# Mutating a nanobody against a Cupriavidus helix-turn-helix protein

The target is a helix-turn-helix domain-containing protein from Cupriavidus sp. amp6.

Target sequence: MKCTIELNDVEKRTLQELALGHPYEDFRARGQGMVLLDAGQRVHEIATQLDVSKKTVYNWMNAWREKGLCGLLNGHKGGRPRSLSEDM

Starting nanobody, numbered sequentially along the chain: QVQLVESGGGLVQAGGSLRLSCAASESLSSLDRVGWFRQAPGPEREFVATIYIETGFTYYRNSVKGRFTISRDNAKNTVYLQMNNMKPEDTAVYYCAAVLRGRSSSDRSPRYWGQGTQVTVSS

Predicted starting complex, target first:
């Protein structure tokens, strides 16, 4: 039943900015995934679009529900940073 | 309660373009977001694109990125979907959907749907 996420205004802004500007790709993907859930895209389609498993998307949803942004930022694995947004 | 009326559907050859319009009965400023969904033969409507009204941020399903553009005209209370380089797999009934802005950060807002407009892409 809880296959959807609804974000309040502050949460939307935060996750939209995470999706656009975070230096690590996996955090950008998590931000994008959460906003796509809010926008109405289905978990399996998000998984395909972001090249992750459905389980990964459900883990993002659970982490967000449990701890909010802190949950999403836990377990950072280090992706390829975007070179244009990477600061020295 | 928001009324949404889609228009602009029709028959187009592969590679062609169409623009869909979604006219809202209320000011777009009263909406949180407006999106387009589509349903081909099958059980589910699939997400196509959404625009968040306050920020202007847009999000797309991957298969339409670079080909489709969602936009809005606040003065006309209308959201558009410009569909370029269309493919037979884009054939579907396209639905406009809107979510009203909540009164507080904790309010849940329902999603309202238009009646749909048929888009057919022939090869």
């Amino acid at each position: 039943m809880k296959c959807t996420i609804e974000l309040n205004d502050v949460e939307k802004r935060t996750l939209q900015e995470l999706a656009l500007g975070h230096p690590y790709e996996d955090f950008r993907a998590r931000g994008q995934g959460m906003v796509l859930l809010d926008a109405g895209q289905r978990v399996h389609e998000i998984a395909t679009q972001l090249d992750v498993s459905k389980k990964t998307v459900y883990n993002w949803m659970n982490a967000w529900r449990e701890k909010g942004l802190c949950g999403l930022l836990n377990g950072h694995k280090g992706g390829r940073p975007r070179s244009l947004s990477e600061d020295m | 309660q928001v009324q949404l009326v889609e228009s602009g559907g029709g028959l187009v050859q592969a590679g062609g373009s169409l623009r869909l319009s979604c006219a809202a009965s209320e000011s777009l400023s009263s909406l949180d977001r407006v999106g387009w969904f589509r349903q081909a033969p099958g059980p589910e409507r699939e997400f196509v694109a959404t625009i968040y009204i306050e920020t202007g941020f847009t999000y797309y399903r991957n298969s339409v990125k670079g080909r489709f553009t969602i936009s809005r005209d606040n003065a006309k209370n209308t959201v558009y979907l410009q569909m370029n380089n269309m493919k037979p797999e884009d054939t579907a009934v396209y639905y406009c959907a809107a979510v009203l802005r909540g009164r507080s950060s904790s309010d849940r807002s329902p999603r309202y749907w238009g009646q749909g407009t048929q888009v057919t892409v022939s090869s």

All structures and outcomes here are computed, and only experiments could confirm them.

## Step 1: S109Y

S109Y, in the nanobody's CDR3, leaves predicted affinity about the same. Ser109 only grazes target Glu6, and the tyrosine variant cannot be placed reliably, so its contacts are unknown. The starting design remains the incumbent, the best so far.

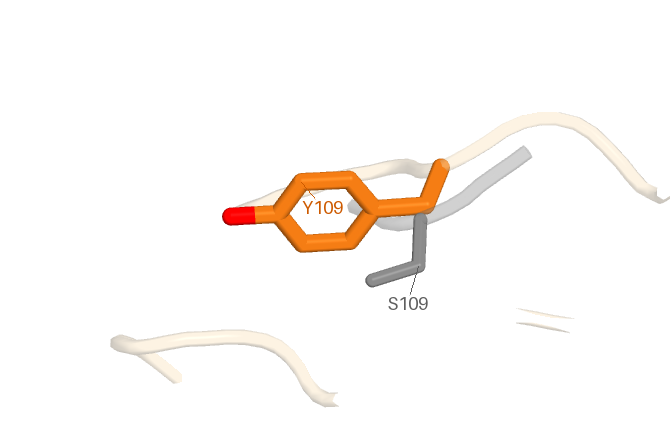
S109Y, with no target residue near enough to draw; close-ups show old side chains in gray, new ones in orange and target residues in blue. Here and below, any dashes link polar atoms that lie close in one sampled model; only those that persist from model to model count as bonds in the text.

## Step 2: G102K

With G102K in CDR3, the design ranks about level with the incumbent. Gly102 has no steady target contact, whereas the lysine forms a salt bridge with target Glu6. The new pairing brings no clear advantage, and the mutation is not kept.

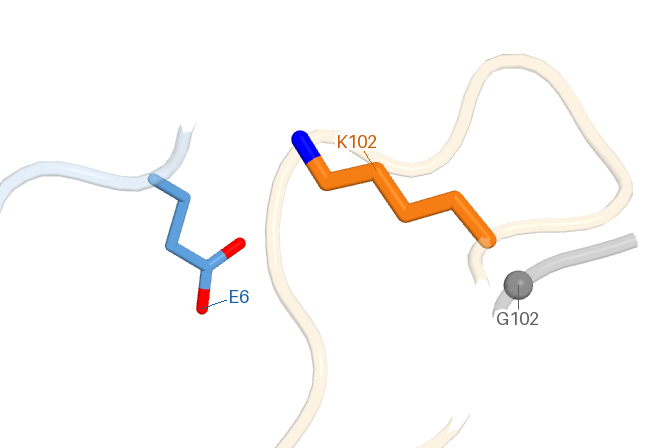
G102K with target Glu6.

## Step 3: R33N, R103Y and D107N

Combining R33N in CDR1 with R103Y and D107N in CDR3 makes the modelled interaction stronger. Arg33 lies against target Asp38, forming a salt bridge and hydrogen bonding to its backbone, but also sits near the like charge of target Lys12. Asn33 only brushes Asp38, and binder Tyr52 stops resting on target Ala39. Positions 103 and 107 have no steady contact before or after.

Relief of repulsion from Lys12 may outweigh the lost contacts, though no single mutation can be credited. All three enter the incumbent.

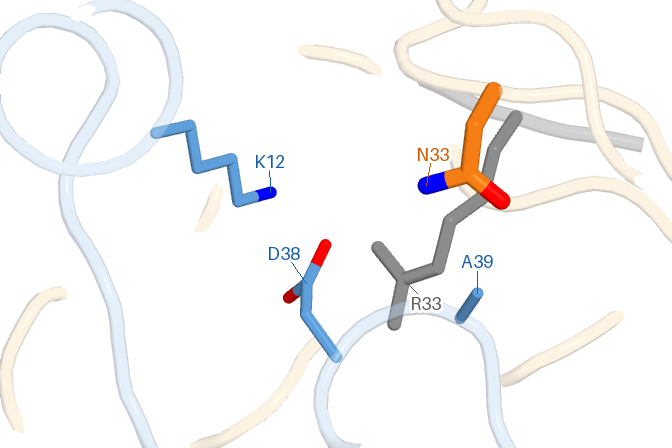
R33N with target Lys12, Asp38 and Ala39.

## Step 4: D32N, Y103R and R111F

D32N in CDR1, together with Y103R and R111F in CDR3, ranks far worse. In the incumbent, Asp32 forms a salt bridge with target Lys12, Arg111 hydrogen bonds to the backbone of target Asp38 and Ala39, and Tyr103 has no steady partner.

The variant has no dependable pose. Asparagine cannot form a salt bridge and a phenyl ring cannot donate arginine's hydrogen bonds, so either loss could contribute. The set is dropped.

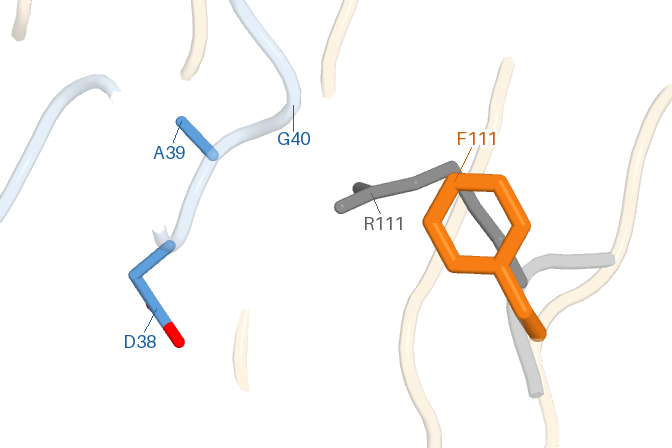
R111F, overlaid on the earlier pose, with target Asp38, Ala39 and Gly40.

## Step 5: R108F

Predicted affinity is lower with the CDR3 mutation R108F. Arg108 makes only glancing contact with target Thr4 and Glu6, and the variant's placement is uncertain. Such light contacts do not explain the decline. Arg108 stays.

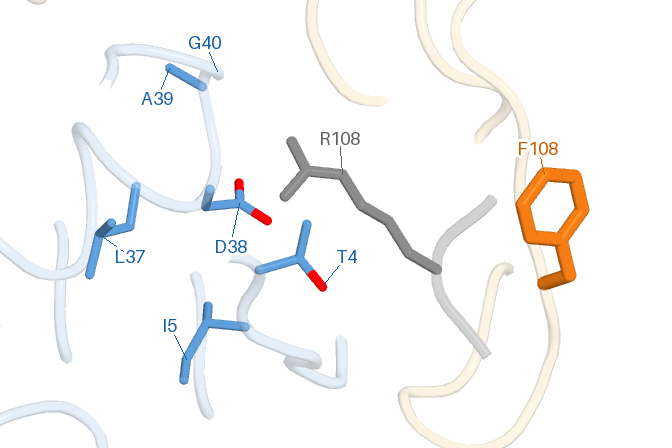
R108F, overlaid on the earlier pose, with target Thr4, Ile5 and Leu37 through Gly40.

## Step 6: S106R

S106R, also in CDR3, leaves the ranking essentially unchanged. Neither serine nor arginine engages the target steadily, so the added charge apparently finds no partner. The incumbent stands.

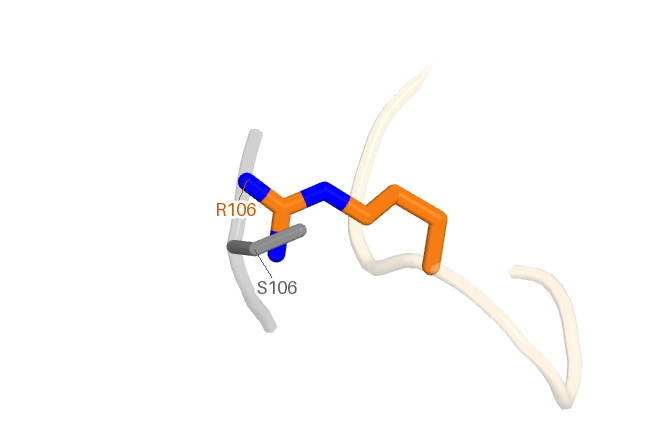
S106R, with the old binder overlaid on the new pose and no target residue near enough to draw.

## Step 7: Y59F

The Y59F variant, altered in CDR2, is expected to be a stronger binder. Tyr59 rests against target Val35 and Leu36. Phe59 keeps Val35 and exchanges Leu36 for Gln16, Ala19 and Leu20, all on target helices. Elsewhere, the backbone of binder Arg45 loses a hydrogen bond to target Arg42.

Removing the hydroxyl plausibly lets the ring settle into this largely nonpolar patch without burying a polar group. Y59F is carried forward.

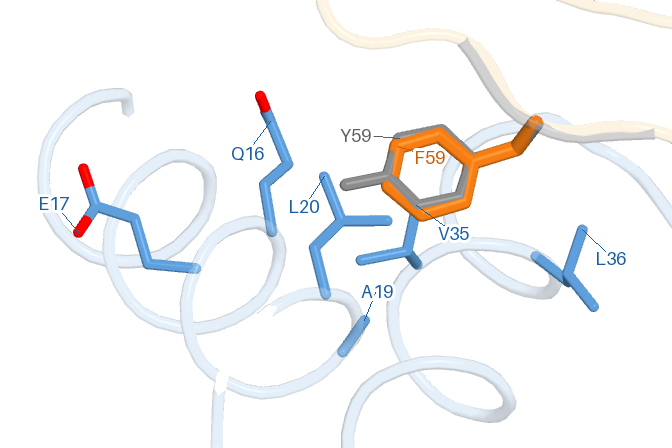
Y59F with target Gln16, Glu17, Ala19, Leu20, Val35 and Leu36.

## Step 8: G102K

G102K, now made on the updated incumbent, gives higher predicted affinity. Neither glycine nor lysine holds a steady target contact in this comparison, although binder Thr55 gains packing against target Arg13.

Direct contacts do not explain the gain; replacing a flexible glycine might alter how CDR3 sits. The contrast with step 2 suggests that the effect depends on the surrounding sequence. Lys102 joins the incumbent.

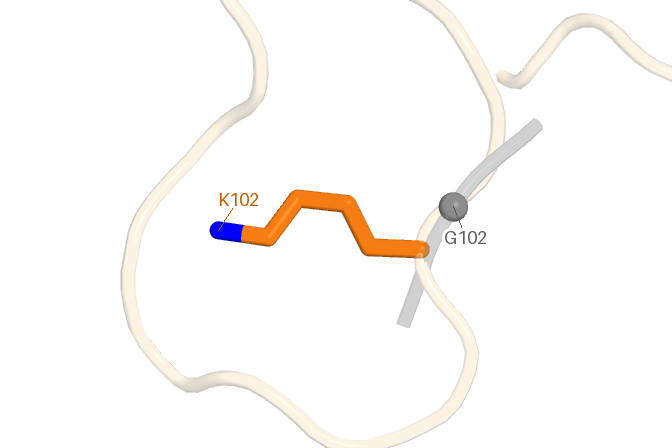
G102K, with no target residue close enough to show.

## Step 9: R101P

The modelled interaction gets much weaker with R101P in CDR3. Arg101 forms a salt bridge with target Asp9, which proline hardly reaches, and binder Tyr52 also loses its packing against target Asp38. The missing charge pair is a likely cause, and proline's constrained backbone may add to the cost. Arg101 is retained.

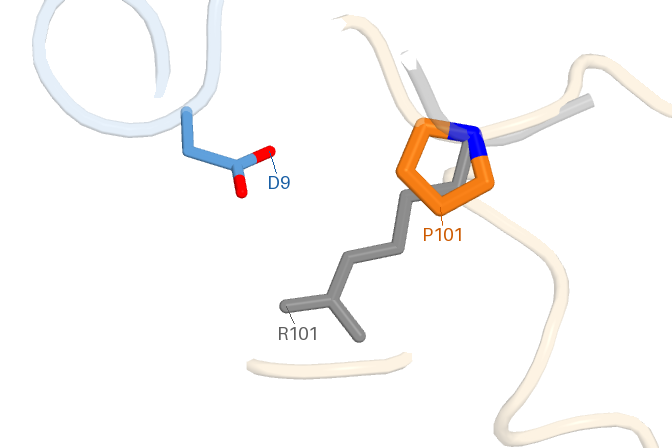
R101P with target Asp9.

## Step 10: T55N

T55N, in CDR2, ranks worse. Thr55 leans on target Arg13 and hydrogen bonds to target Gln16. Asparagine preserves the hydrogen bond but not the packing, and binder Phe57 loses contact with target Glu17. Threonine's branched, methyl-bearing shape seems to provide a fit that polarity alone does not, and it stays.

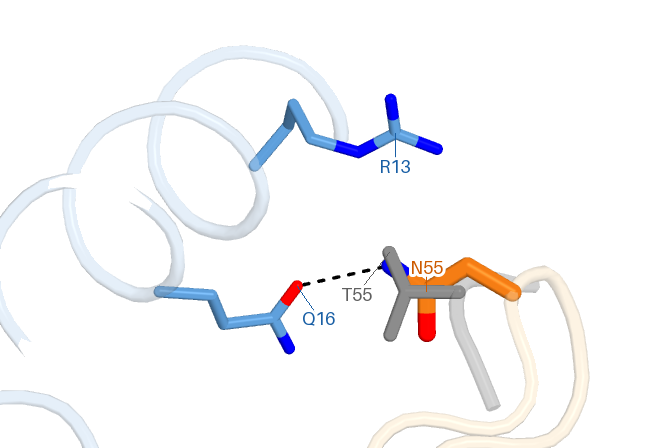
T55N with target Arg13 and Gln16.

## Step 11: Y52W, T55S and F57W

Predicted affinity is far lower when CDR2 takes Y52W, T55S and F57W together. Binder Tyr52 sits against target Gln16, Val35 and Asp38, hydrogen bonding to Asp38 and to the backbone of Val35 and Ala39. Thr55 contacts target Arg13 and Gln16, while Phe57 covers target Gln16, Glu17 and Leu20.

No reliable arrangement emerges for the variant. The tryptophans may be too bulky, and both tyrosine's hydroxyl and threonine's methyl are gone, but these effects cannot be separated. None of the mutations is kept.

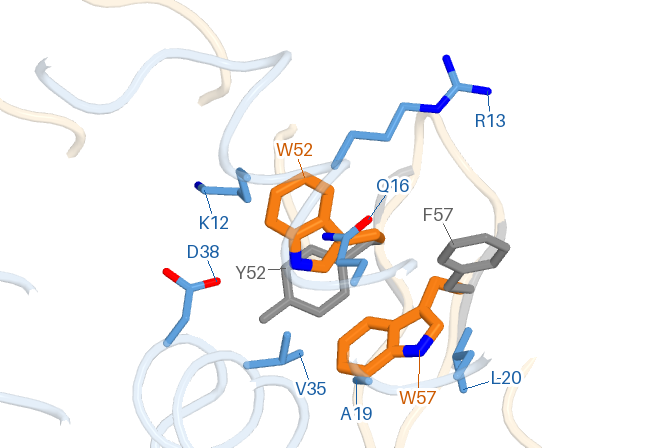
Y52W and F57W, overlaid on the earlier pose, with target residues including Gln16, Leu20, Val35 and Asp38.

## Step 12: D32E

With D32E alone in CDR1, the design is expected to be a much weaker binder. Asp32 lies against target Lys12 and pairs with its charge, but is also close to the acidic target residues Asp9 and Asp38. The glutamate variant cannot be positioned with confidence. Its longer side chain may fit poorly while still carrying the charge those aspartates repel. The incumbent is unchanged.

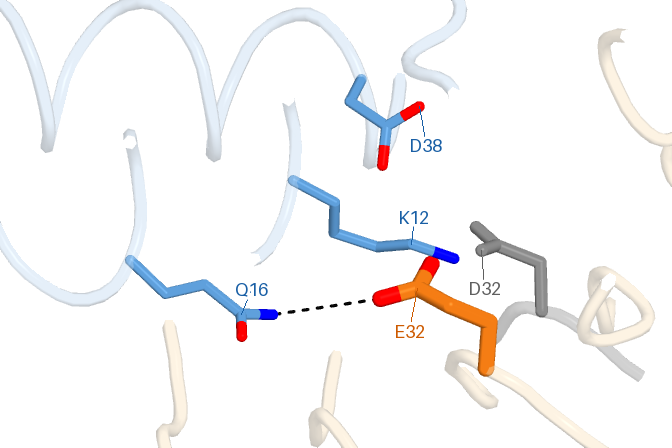
D32E with target Lys12, Gln16 and Asp38.

## Step 13: D32V, F59D and S106T

D32V, F59D and S106T, spread across the three CDRs, rank far worse and are discarded. The variant's pose is unresolved. Valine cannot reproduce the salt bridge from Asp32 to target Lys12, and aspartate would put a charge where Phe59 meets target Ala19, Leu20 and Val35. Ser106 only skims target Glu6, so the first two mutations are the likelier causes, though neither is isolated.

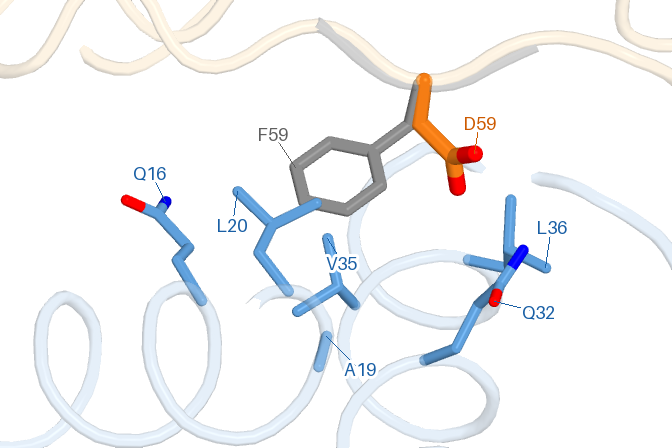
F59D, overlaid on the earlier pose, with target residues including Gln16, Ala19, Leu20 and Val35.

## Step 14: T50F, Y52F and R108K

T50F and Y52F in CDR2, plus R108K in CDR3, make the modelled interaction far weaker. In the incumbent, Thr50 touches target Ala39, Tyr52 hydrogen bonds to target Asp38 and nearby backbone, and Arg108 has no steady contact.

The variant lacks a trustworthy pose. A ring at position 50 could crowd Ala39, and Phe52 has no hydroxyl for hydrogen bonding, but the share of each is unknown. The incumbent holds.

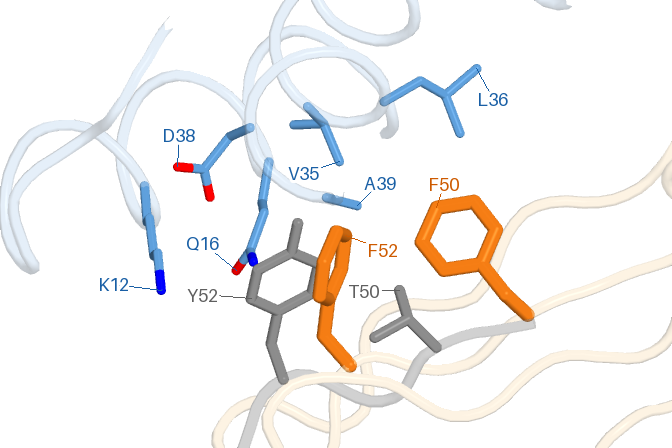
Y52F and T50F with target Lys12, Gln16, Val35, Leu36, Asp38 and Ala39.

## Step 15: D32S

Predicted affinity is far higher with D32S in CDR1. Serine replaces the salt bridge to target Lys12 with a hydrogen bond and removes the negative charge near target Asp9 and Asp38. Binder Glu54 gains a salt bridge with target Arg13, while binder Tyr52 loses packing against Asp38.

A small, neutral hydroxyl group apparently satisfies the lysine without repelling its acidic neighbours. Glutamate keeps the charge, valine cannot hydrogen bond through its side chain and asparagine is larger, although the last two appear only alongside other mutations. Ser32 enters the incumbent.

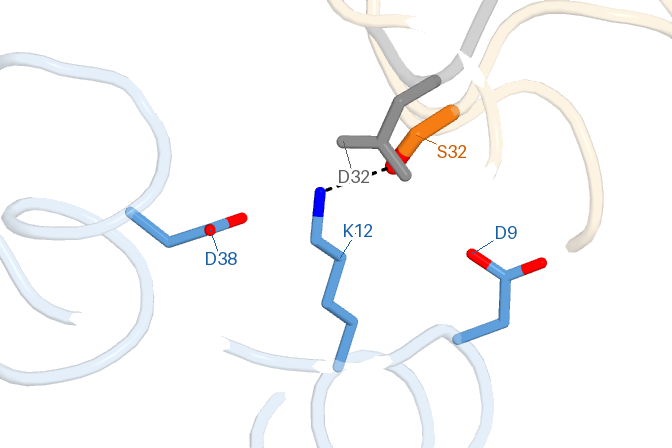
D32S with target Asp9, Lys12 and Asp38.

## Step 16: F59Q

F59Q, in CDR2, ranks far worse. Phe59 nestles among target Gln16, Ala19, Leu20 and Val35, whereas the glutamine variant has no well-defined placement. A flexible, polar amide is probably a poor substitute for the ring on this surface, consistent with phenylalanine also outranking tyrosine. Phe59 stays.

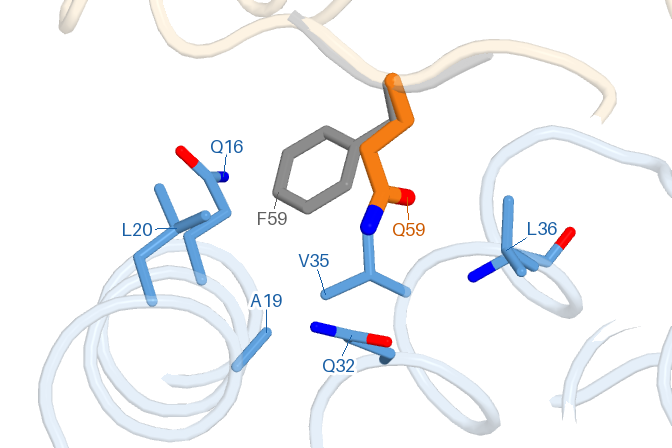
F59Q, overlaid on the earlier pose, with target residues including Gln16, Ala19, Leu20 and Val35.

## The final design

The best design is the incumbent from step 15, carrying D32S, R33N, Y59F, G102K, R103Y and D107N. It ranks far better than the start, and its interface is predicted with confidence.

Final sequence: QVQLVESGGGLVQAGGSLRLSCAASESLSSLSNVGWFRQAPGPEREFVATIYIETGFTFYRNSVKGRFTISRDNAKNTVYLQMNNMKPEDTAVYYCAAVLRKYSSSNRSPRYWGQGTQVTVSS

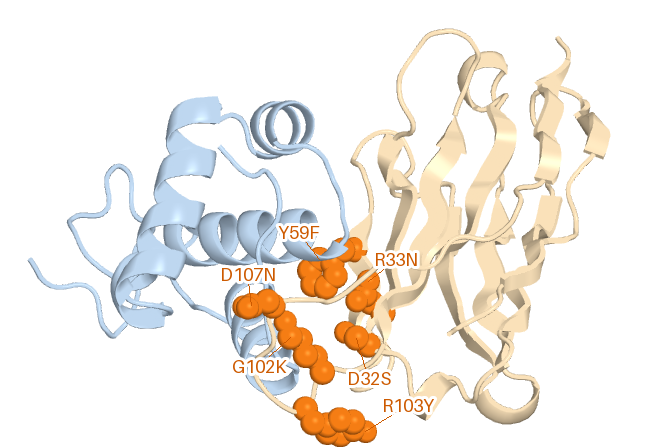
The final complex, with the target in pale blue, the binder in pale orange and side chains that differ from the start as orange spheres.

## What this target wants from a binder

The predictions favor a CDR2 fitted closely to the target's helices. Binder position 59 prefers a nonpolar ring against target Ala19, Leu20 and Val35, and position 55 prefers threonine to asparagine beside target Arg13 and Gln16. Binder Thr50, Tyr52 and Phe57 complete this surface, though they are only tested in combinations.

Around target Asp9, Lys12 and Asp38, the favored binder residues are a small, neutral serine at 32 and an arginine at 101 that pairs with Asp9. In the final model, binder Lys102 also forms a salt bridge with target Glu6 and hydrogen bonds to Asp9 through its backbone, while Arg111 bonds to the target backbone at Asp38 and Ala39.

The unmutated framework contributes too: Phe37 meets target Gly40, Phe47 covers target Leu36, Ala39 and Gln41, Glu44 and Arg61 pair with target Arg42 and Glu45 respectively, and Tyr60 and Asn62 hydrogen bond to target Gln49.

The predictions disfavor an acidic residue at binder position 32, a polar one at 59, proline at 101, phenylalanine at 108 and the tested combinations that enlarge CDR2 side chains. They also favor judging each salt bridge by its surroundings, since designs rank better after giving up those at 32 and 33, both of which lie beside like charges.